Nanobody variants against Bacteroides fragilis GroES

The surface this nanobody covers on GroES, the co-chaperonin of Bacteroides fragilis, is a patch of beta strands and their adjoining loops, together with the start of the chain. It mixes hydrophobic side chains with charged ones and stretches of accessible backbone.

Target sequence: MNIKPLADRVLILPAPAEEKTIGGIIIPDTAKEKPLKGEVVAVGHGTKDEEMVLKAGDTVLYGKYAGTELEVEGTKYLIMRQSDVLAVLG

Starting nanobody: EVQLVESGGGLVQPGGSLTLSCAASGSISNAILNAWYRQAPGKKRELVAGIFLFGDTMYADSVKGRFTISRDNAKNSVYLQMNSLRAEDTAVYYCAVRRGERGEPHHWGQGTLVTVSS

A model of the two together, with the target as the first chain:
Amino acid sequence: MNIKPLADRVLILPAPAEEKTIGGIIIPDTAKEKPLKGEVVAVGHGTKDEEMVLKAGDTVLYGKYAGTELEVEGTKYLIMRQSDVLAVLG
Amino acid sequence: EVQLVESGGGLVQPGGSLTLSCAASGSISNAILNAWYRQAPGKKRELVAGIFLFGDTMYADSVKGRFTISRDNAKNSVYLQMNSLRAEDTAVYYCAVRRGERGEPHHWGQGTLVTVSS
Repeated sequence: MNIKPLADRVLILPAPAEEKTIGGIIIPDTAKEKPLKGEVVAVGHGTKDEEMVLKAGDTVLYGKYAGTELEVEGTKYLIMRQSDVLAVLG
Repeated sequence: EVQLVESGGGLVQPGGSLTLSCAASGSISNAILNAWYRQAPGKKRELVAGIFLFGDTMYADSVKGRFTISRDNAKNSVYLQMNSLRAEDTAVYYCAVRRGERGEPHHWGQGTLVTVSS
């Protein structure tokens, strides 16, 4: 099965819950909940107004309620717009 | 349980090409990442190329444009086409599977030696 995010969307594999804290990263005071970590596993084509800068393999931070959950063969993913991703790590 | 067997390594001249194959003894259709790693003498094992479950690929900068990863789920096989080989590509190449958690692959092959030399 091939899943391709449309437009400026990305498919993210959330990190295990044990990785909630990311060493060395300062959480801004305006963030009421800690951001979550995940790995980008697929990216869309982009739009004329939103060039894709995320790529498969990137480790990213996103907000707890960002995106829509998608489950494939027992594994949960999130699909969200690139602009909903807060940061790329590393 | 998955067992991975690499093949296709050998001696090749600089500028030459090789195709590595990785045959799996179990299903790899649900693997999050199928990857090739390599380890040169005295160096850490490094990721060379990966293909994610849904088809997106990734490559180390040092091989981008020269190597191509592909997968044939019907044959339970993963391939690495290596073109424009350089002496720096000399290493033992390993096939690996990661099933879900980010981090080191869960299953590794035995390795196949690629030597690039005049």

All structures and binding changes here are computed, and none is a lab measurement. Numbering runs sequentially along each chain and follows no antibody scheme. Each design is compared with the parent, meaning the best sequence up to that point.

1. F54->L, in the binder's CDR2, is predicted to weaken binding. Leucine keeps the position hydrophobic while giving up the aromatic ring. Neither sequence can be placed reliably on GroES, however, so there are no contacts to explain the difference. The starting nanobody remains the parent.

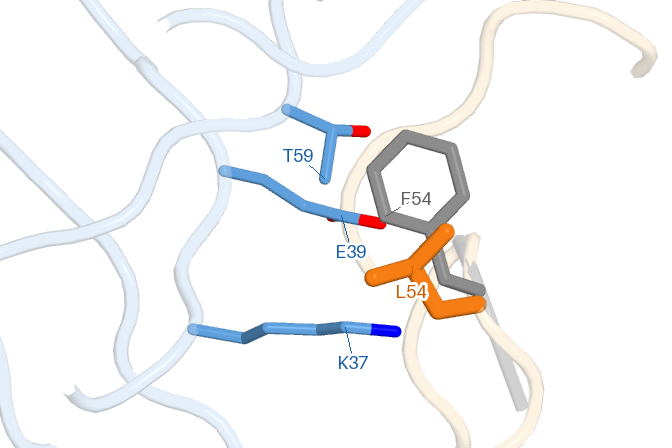
F54->L near target K37, E39 and T59, with the old binder laid onto the new pose, the old side chain in gray, the new one in orange and target residues in blue. Each close-up shows one of several predicted models, with close polar atoms joined by dashes; some don't hold up in repeat predictions, and the text doesn't count them.

2. M58->R, also in CDR2, brings a large predicted gain. With methionine the binder has no dependable placement. With arginine it settles onto the target, where the new residue forms a salt bridge with D58, hydrogen bonds to the backbone of A56 and rests against G57. Methionine is uncharged and its side chain cannot donate a hydrogen bond, so these polar links plausibly help locate the binder. The swap is carried forward.

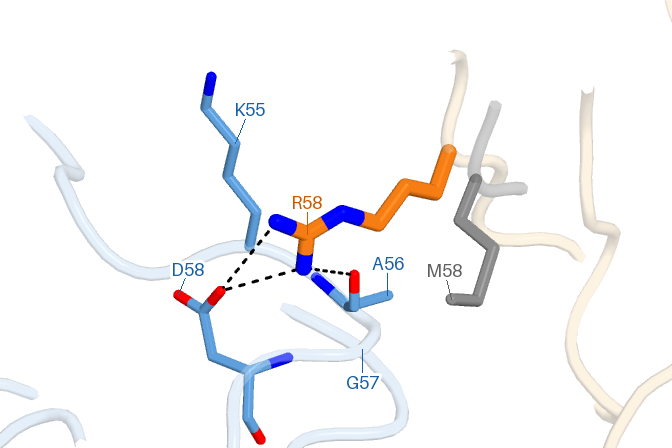
M58->R beside target K55, A56, G57 and D58.

3. R98->D in CDR3 is predicted to be strongly deleterious. The parent's arginine makes a salt bridge with target E39, whereas the aspartate design has no trustworthy pose. Reversing the charge probably turns an attraction into a repulsion, and R98 stays.

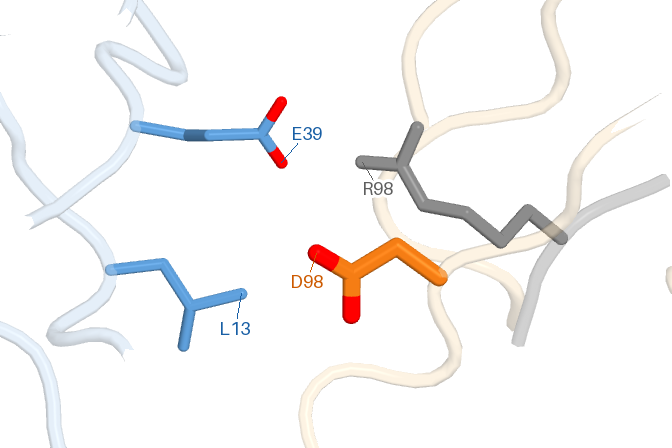
R98->D with target L13 and E39.

4. I32->A in CDR1 comes out as a large predicted loss. Isoleucine lies against L13 on a target strand, and with alanine the binder's placement becomes uncertain. A lone methyl group is likely too short to cover that hydrophobic spot, so the parent stands.

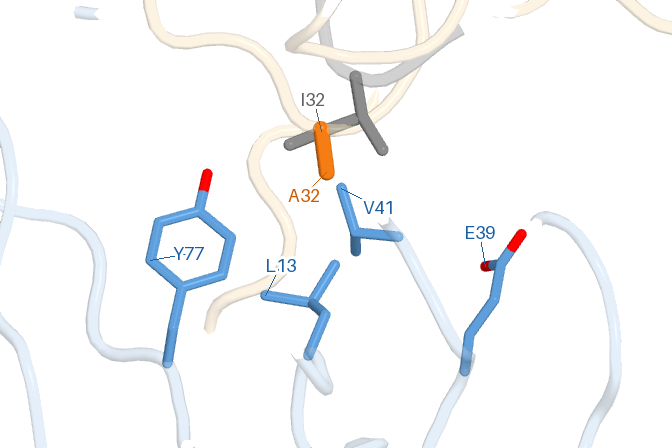
I32->A among target L13, E39, V41 and Y77.

5. I32->P is predicted to be very harmful too. The parent's contact with target L13 again gives way to an unresolved pose. Proline is nonpolar, but its ring folds back onto the backbone, so it may lack isoleucine's reach and may also distort CDR1. I32 is kept.

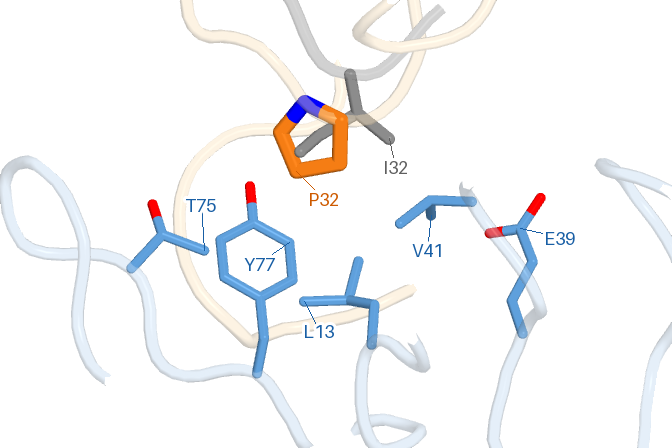
I32->P with target L13, E39, V41, T75 and Y77.

6. F52->Y in CDR2 is predicted to weaken binding. Phenylalanine sits against target V41, A56 and G57. Tyrosine keeps those contacts and also touches and hydrogen bonds to target E39. Meanwhile, binder R58 loses its salt bridge and backbone hydrogen bond, and binder K64 moves away from the like-charged target K55. Accommodating the hydroxyl may shift the binder enough to cost more than the new bond returns. The swap is dropped.

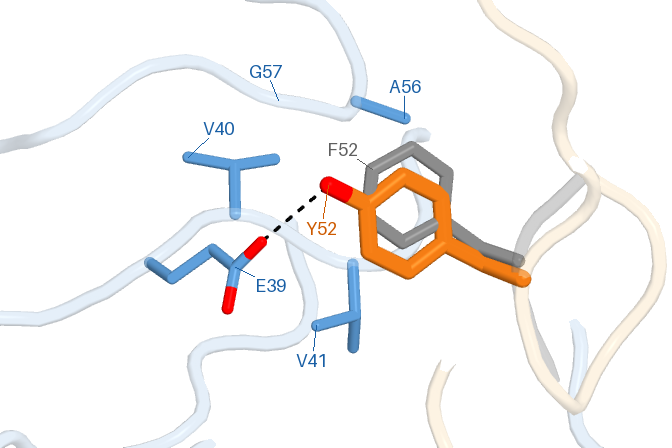
F52->Y next to target E39, V40, V41, A56 and G57.

7. R58->Y gives a large predicted loss. Arginine engages the target from A56 through D58, while the tyrosine design cannot be positioned with confidence. Tyrosine offers bulk and a hydrogen bond donor but, like the original methionine, no positive charge. That suggests arginine's charged tip matters in this parent, which keeps it.

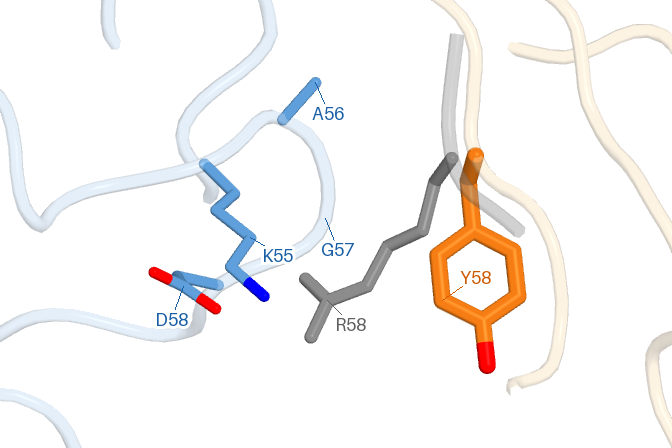
R58->Y alongside target K55, A56, G57 and D58.

8. F54->V is predicted to weaken binding sharply. In the current parent, the phenylalanine ring nestles among target M1, N2, I3, L11 and Y77, a largely hydrophobic corner where the N-terminus meets the strands. Valine yields no reliable complex, probably because its short, branched side chain cannot fill that space. F54 is retained.

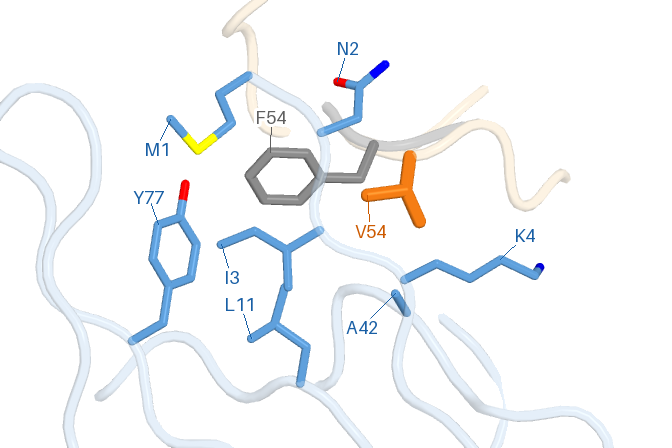
F54->V with target M1, N2, I3, L11 and Y77 among the residues drawn.

9. L53->I in CDR2 is predicted to be beneficial. Both side chains only graze target Y77, so the contacts do not explain the gain. Branching closer to the backbone might steady the loop between binder F52 and F54, though that is conjecture. This design, which also carries M58->R, becomes the parent.

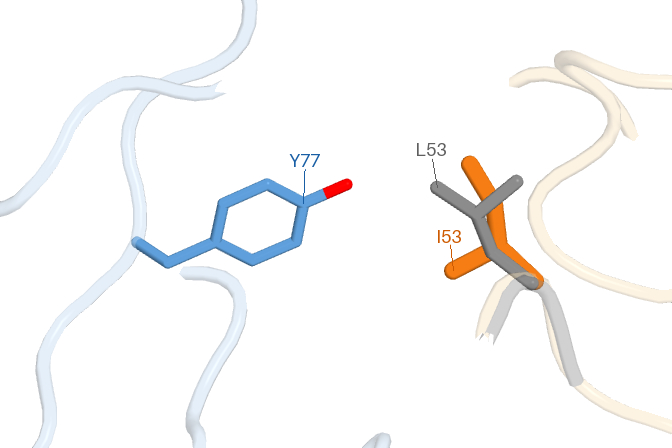
L53->I near target Y77.

10. F54->W is predicted to be highly deleterious. Phenylalanine now contacts target N2, I3, L11, V72 and Y77, and tryptophan leaves the binding mode undefined. The larger ring may simply not fit. With leucine and valine also predicted to lose ground, the site seems to select for shape as well as hydrophobicity. The parent is unchanged.

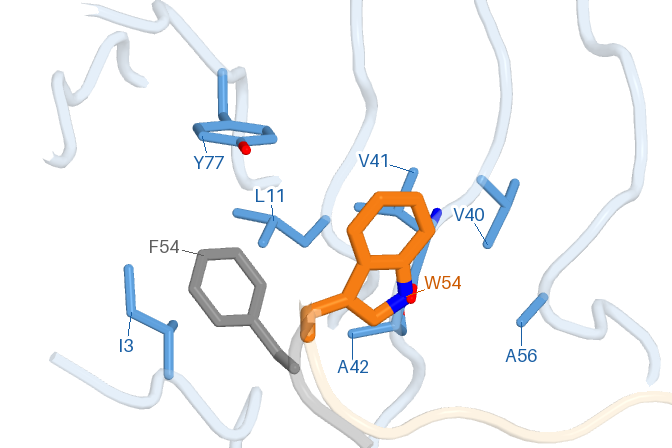
F54->W, with the variant laid onto the earlier design's pose, near target I3, L11, V41, A42 and Y77.

11. D56->N in CDR2 produces a large predicted loss. The binder's aspartate touches target A42 and A56 and hydrogen bonds to the backbone of target V43. Asparagine is almost the same size, yet gives no convincing pose. A carboxylate is generally a stronger hydrogen bond acceptor than an amide, which may be why so small a change matters. D56 stays.

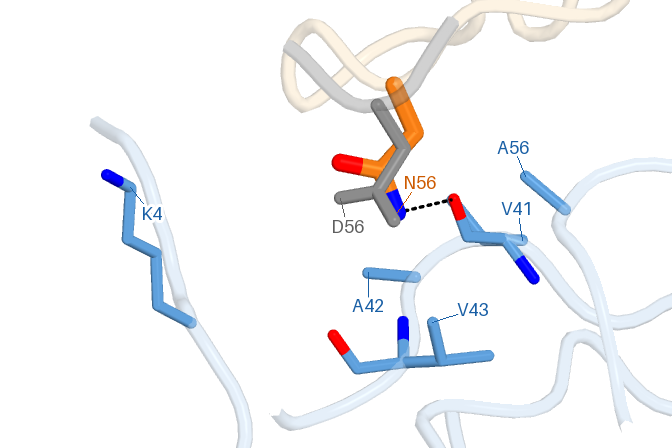
D56->N beside target K4, V41, A42, V43 and A56.

12. I32->A, this time in the parent carrying L53->I, is again predicted to be very harmful. Isoleucine's contact with target L13 disappears, and alanine finds no consistent partner. Binder F52 also loses target V41, binder E101 loses target P16, and binder R102 loses its hydrogen bond to the backbone of target G57. I32 therefore appears to help seat the other loops, and it is kept.

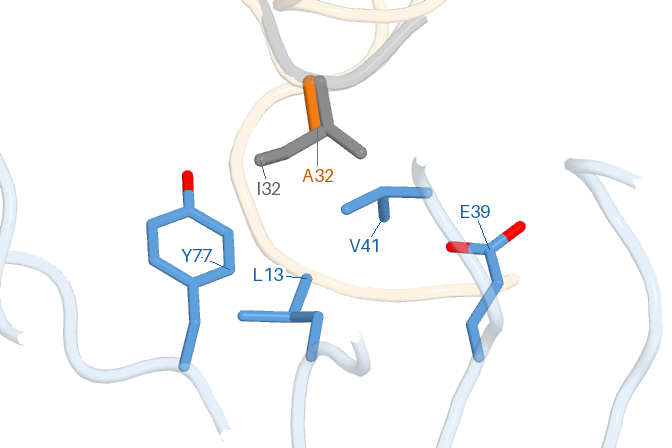
I32->A shown with target L13, E39, V41 and Y77.

13. E101->Y in CDR3 is predicted to strengthen binding greatly. Glutamate touches only target P16, whereas tyrosine spreads across target P14, A15, P16, G38 and E39. In addition, binder I32 now reaches target Y77, and binder R102 gains a backbone hydrogen bond to E39. Proline rings and the exposed backbone around glycine make good surfaces for an aromatic ring, which likely contributes, as may removing a negative charge near E39. This is the new parent.

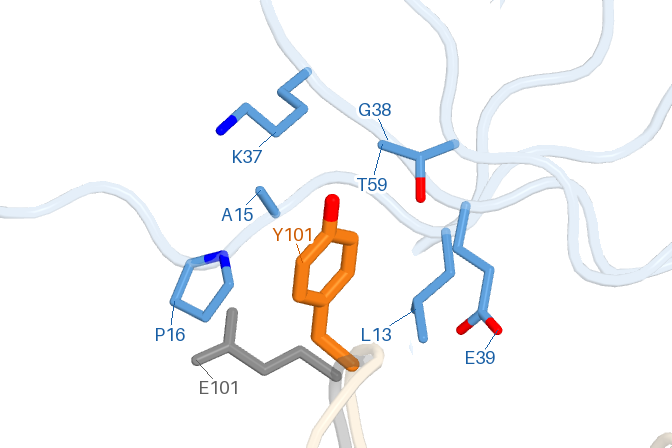
E101->Y with target A15, P16, K37, G38 and E39 among the residues drawn.

14. F52->I is a large predicted loss. Isoleucine still meets target V41 and A56 but lacks phenylalanine's contact with G57. Although binder F54 picks up V41, binder I32, D56 and R102 lose their packing against target Y77, A42 and E39, respectively. Taken with the tyrosine result, this suggests that a plain phenyl ring here holds the surrounding interface in place. F52 remains.

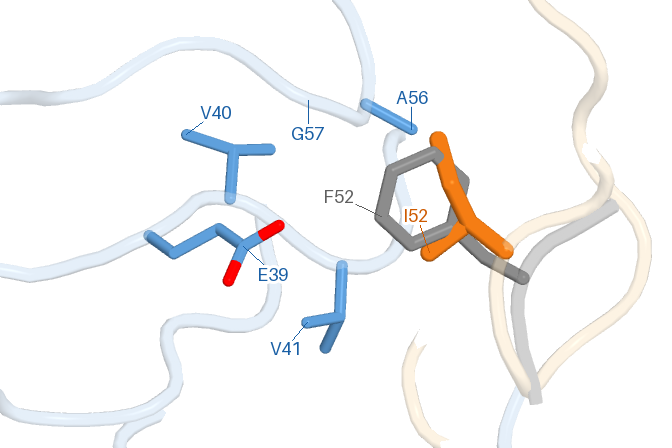
F52->I next to target E39, V40, V41, A56 and G57.

15. R98->Q is predicted to be severely deleterious. The salt bridge to target E39 becomes an ordinary hydrogen bond, and binder R102 loses its bond to the backbone of target G57. Glutamine introduces no repulsion, unlike aspartate, so the positive charge itself seems important. The parent keeps its arginine.

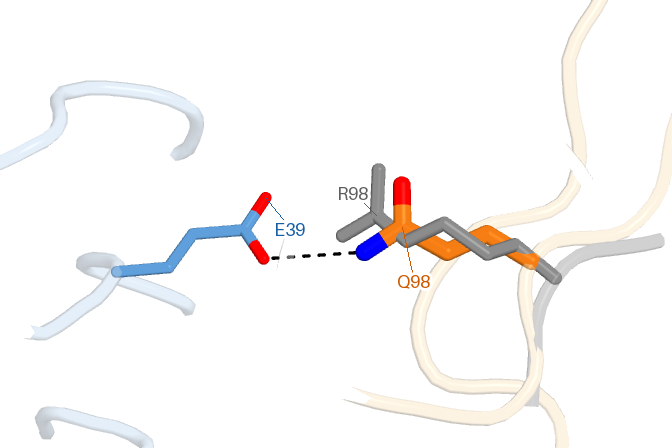
R98->Q and target E39.

16. F54->S is predicted to weaken binding substantially. Serine hydrogen bonds to the backbone of target V41 and touches A42, but gives up the ring's contacts with target N2, I3, L11, V72 and Y77. Binder R102 also stops leaning on target E39. The new polar bond apparently cannot compensate for vacating the hydrophobic corner, and the swap is not kept.

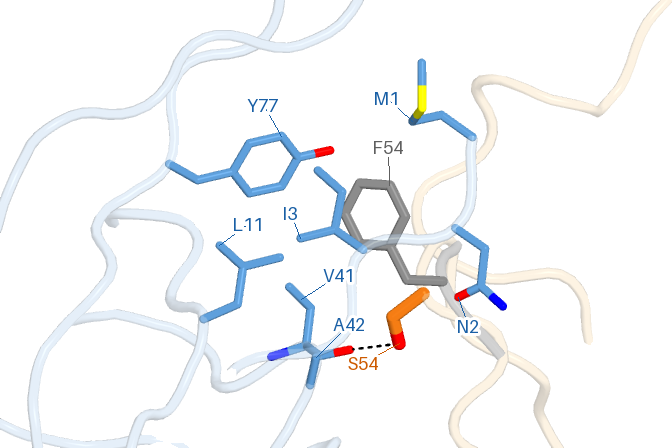
F54->S among target M1, N2, I3, L11, V41, A42 and Y77.

The best sequence overall is design 13, which carries M58->R/L53->I/E101->Y. It has a confidently modelled interface and is a large predicted gain over the start.

Final nanobody: EVQLVESGGGLVQPGGSLTLSCAASGSISNAILNAWYRQAPGKKRELVAGIFIFGDTRYADSVKGRFTISRDNAKNSVYLQMNSLRAEDTAVYYCAVRRGYRGEPHHWGQGTLVTVSS

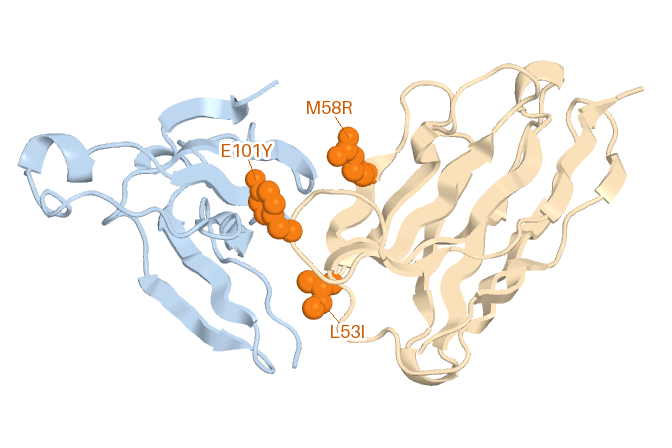
The final complex, with GroES in pale blue, the nanobody in pale orange and the side chains that differ from the start as orange spheres.

For this face of GroES, the predictions favor well-fitted nonpolar and aromatic side chains across the CDRs. Binder I32 covers target L13 and Y77, binder F52 lies over target V41, A56 and G57, and binder F54 fills the corner around target I3, L11, V72 and Y77. Tyrosine at binder position 101 suits the surface around target P14 and P16. Isoleucine is preferred to leucine at binder position 53, for reasons the contacts leave open.

Around that packing, the predictions favor binder R98 opposite target E39 and binder D56 against the backbone of target V43. Arginine is also the best residue tried at binder position 58, although its early contacts are not among those of the final interface. Binder R102 hydrogen bonds to target E39 and G57, and binder K64 sits near the like-charged target K55, but no swap tests either.

The binder changes to avoid, by these predictions, are alanine or proline at 32, a smaller or larger side chain at 52 or 54, and loss of the charge at 56, 58 or 98. An added hydrogen bond is expected to be a poor trade when it displaces close packing or a salt bridge.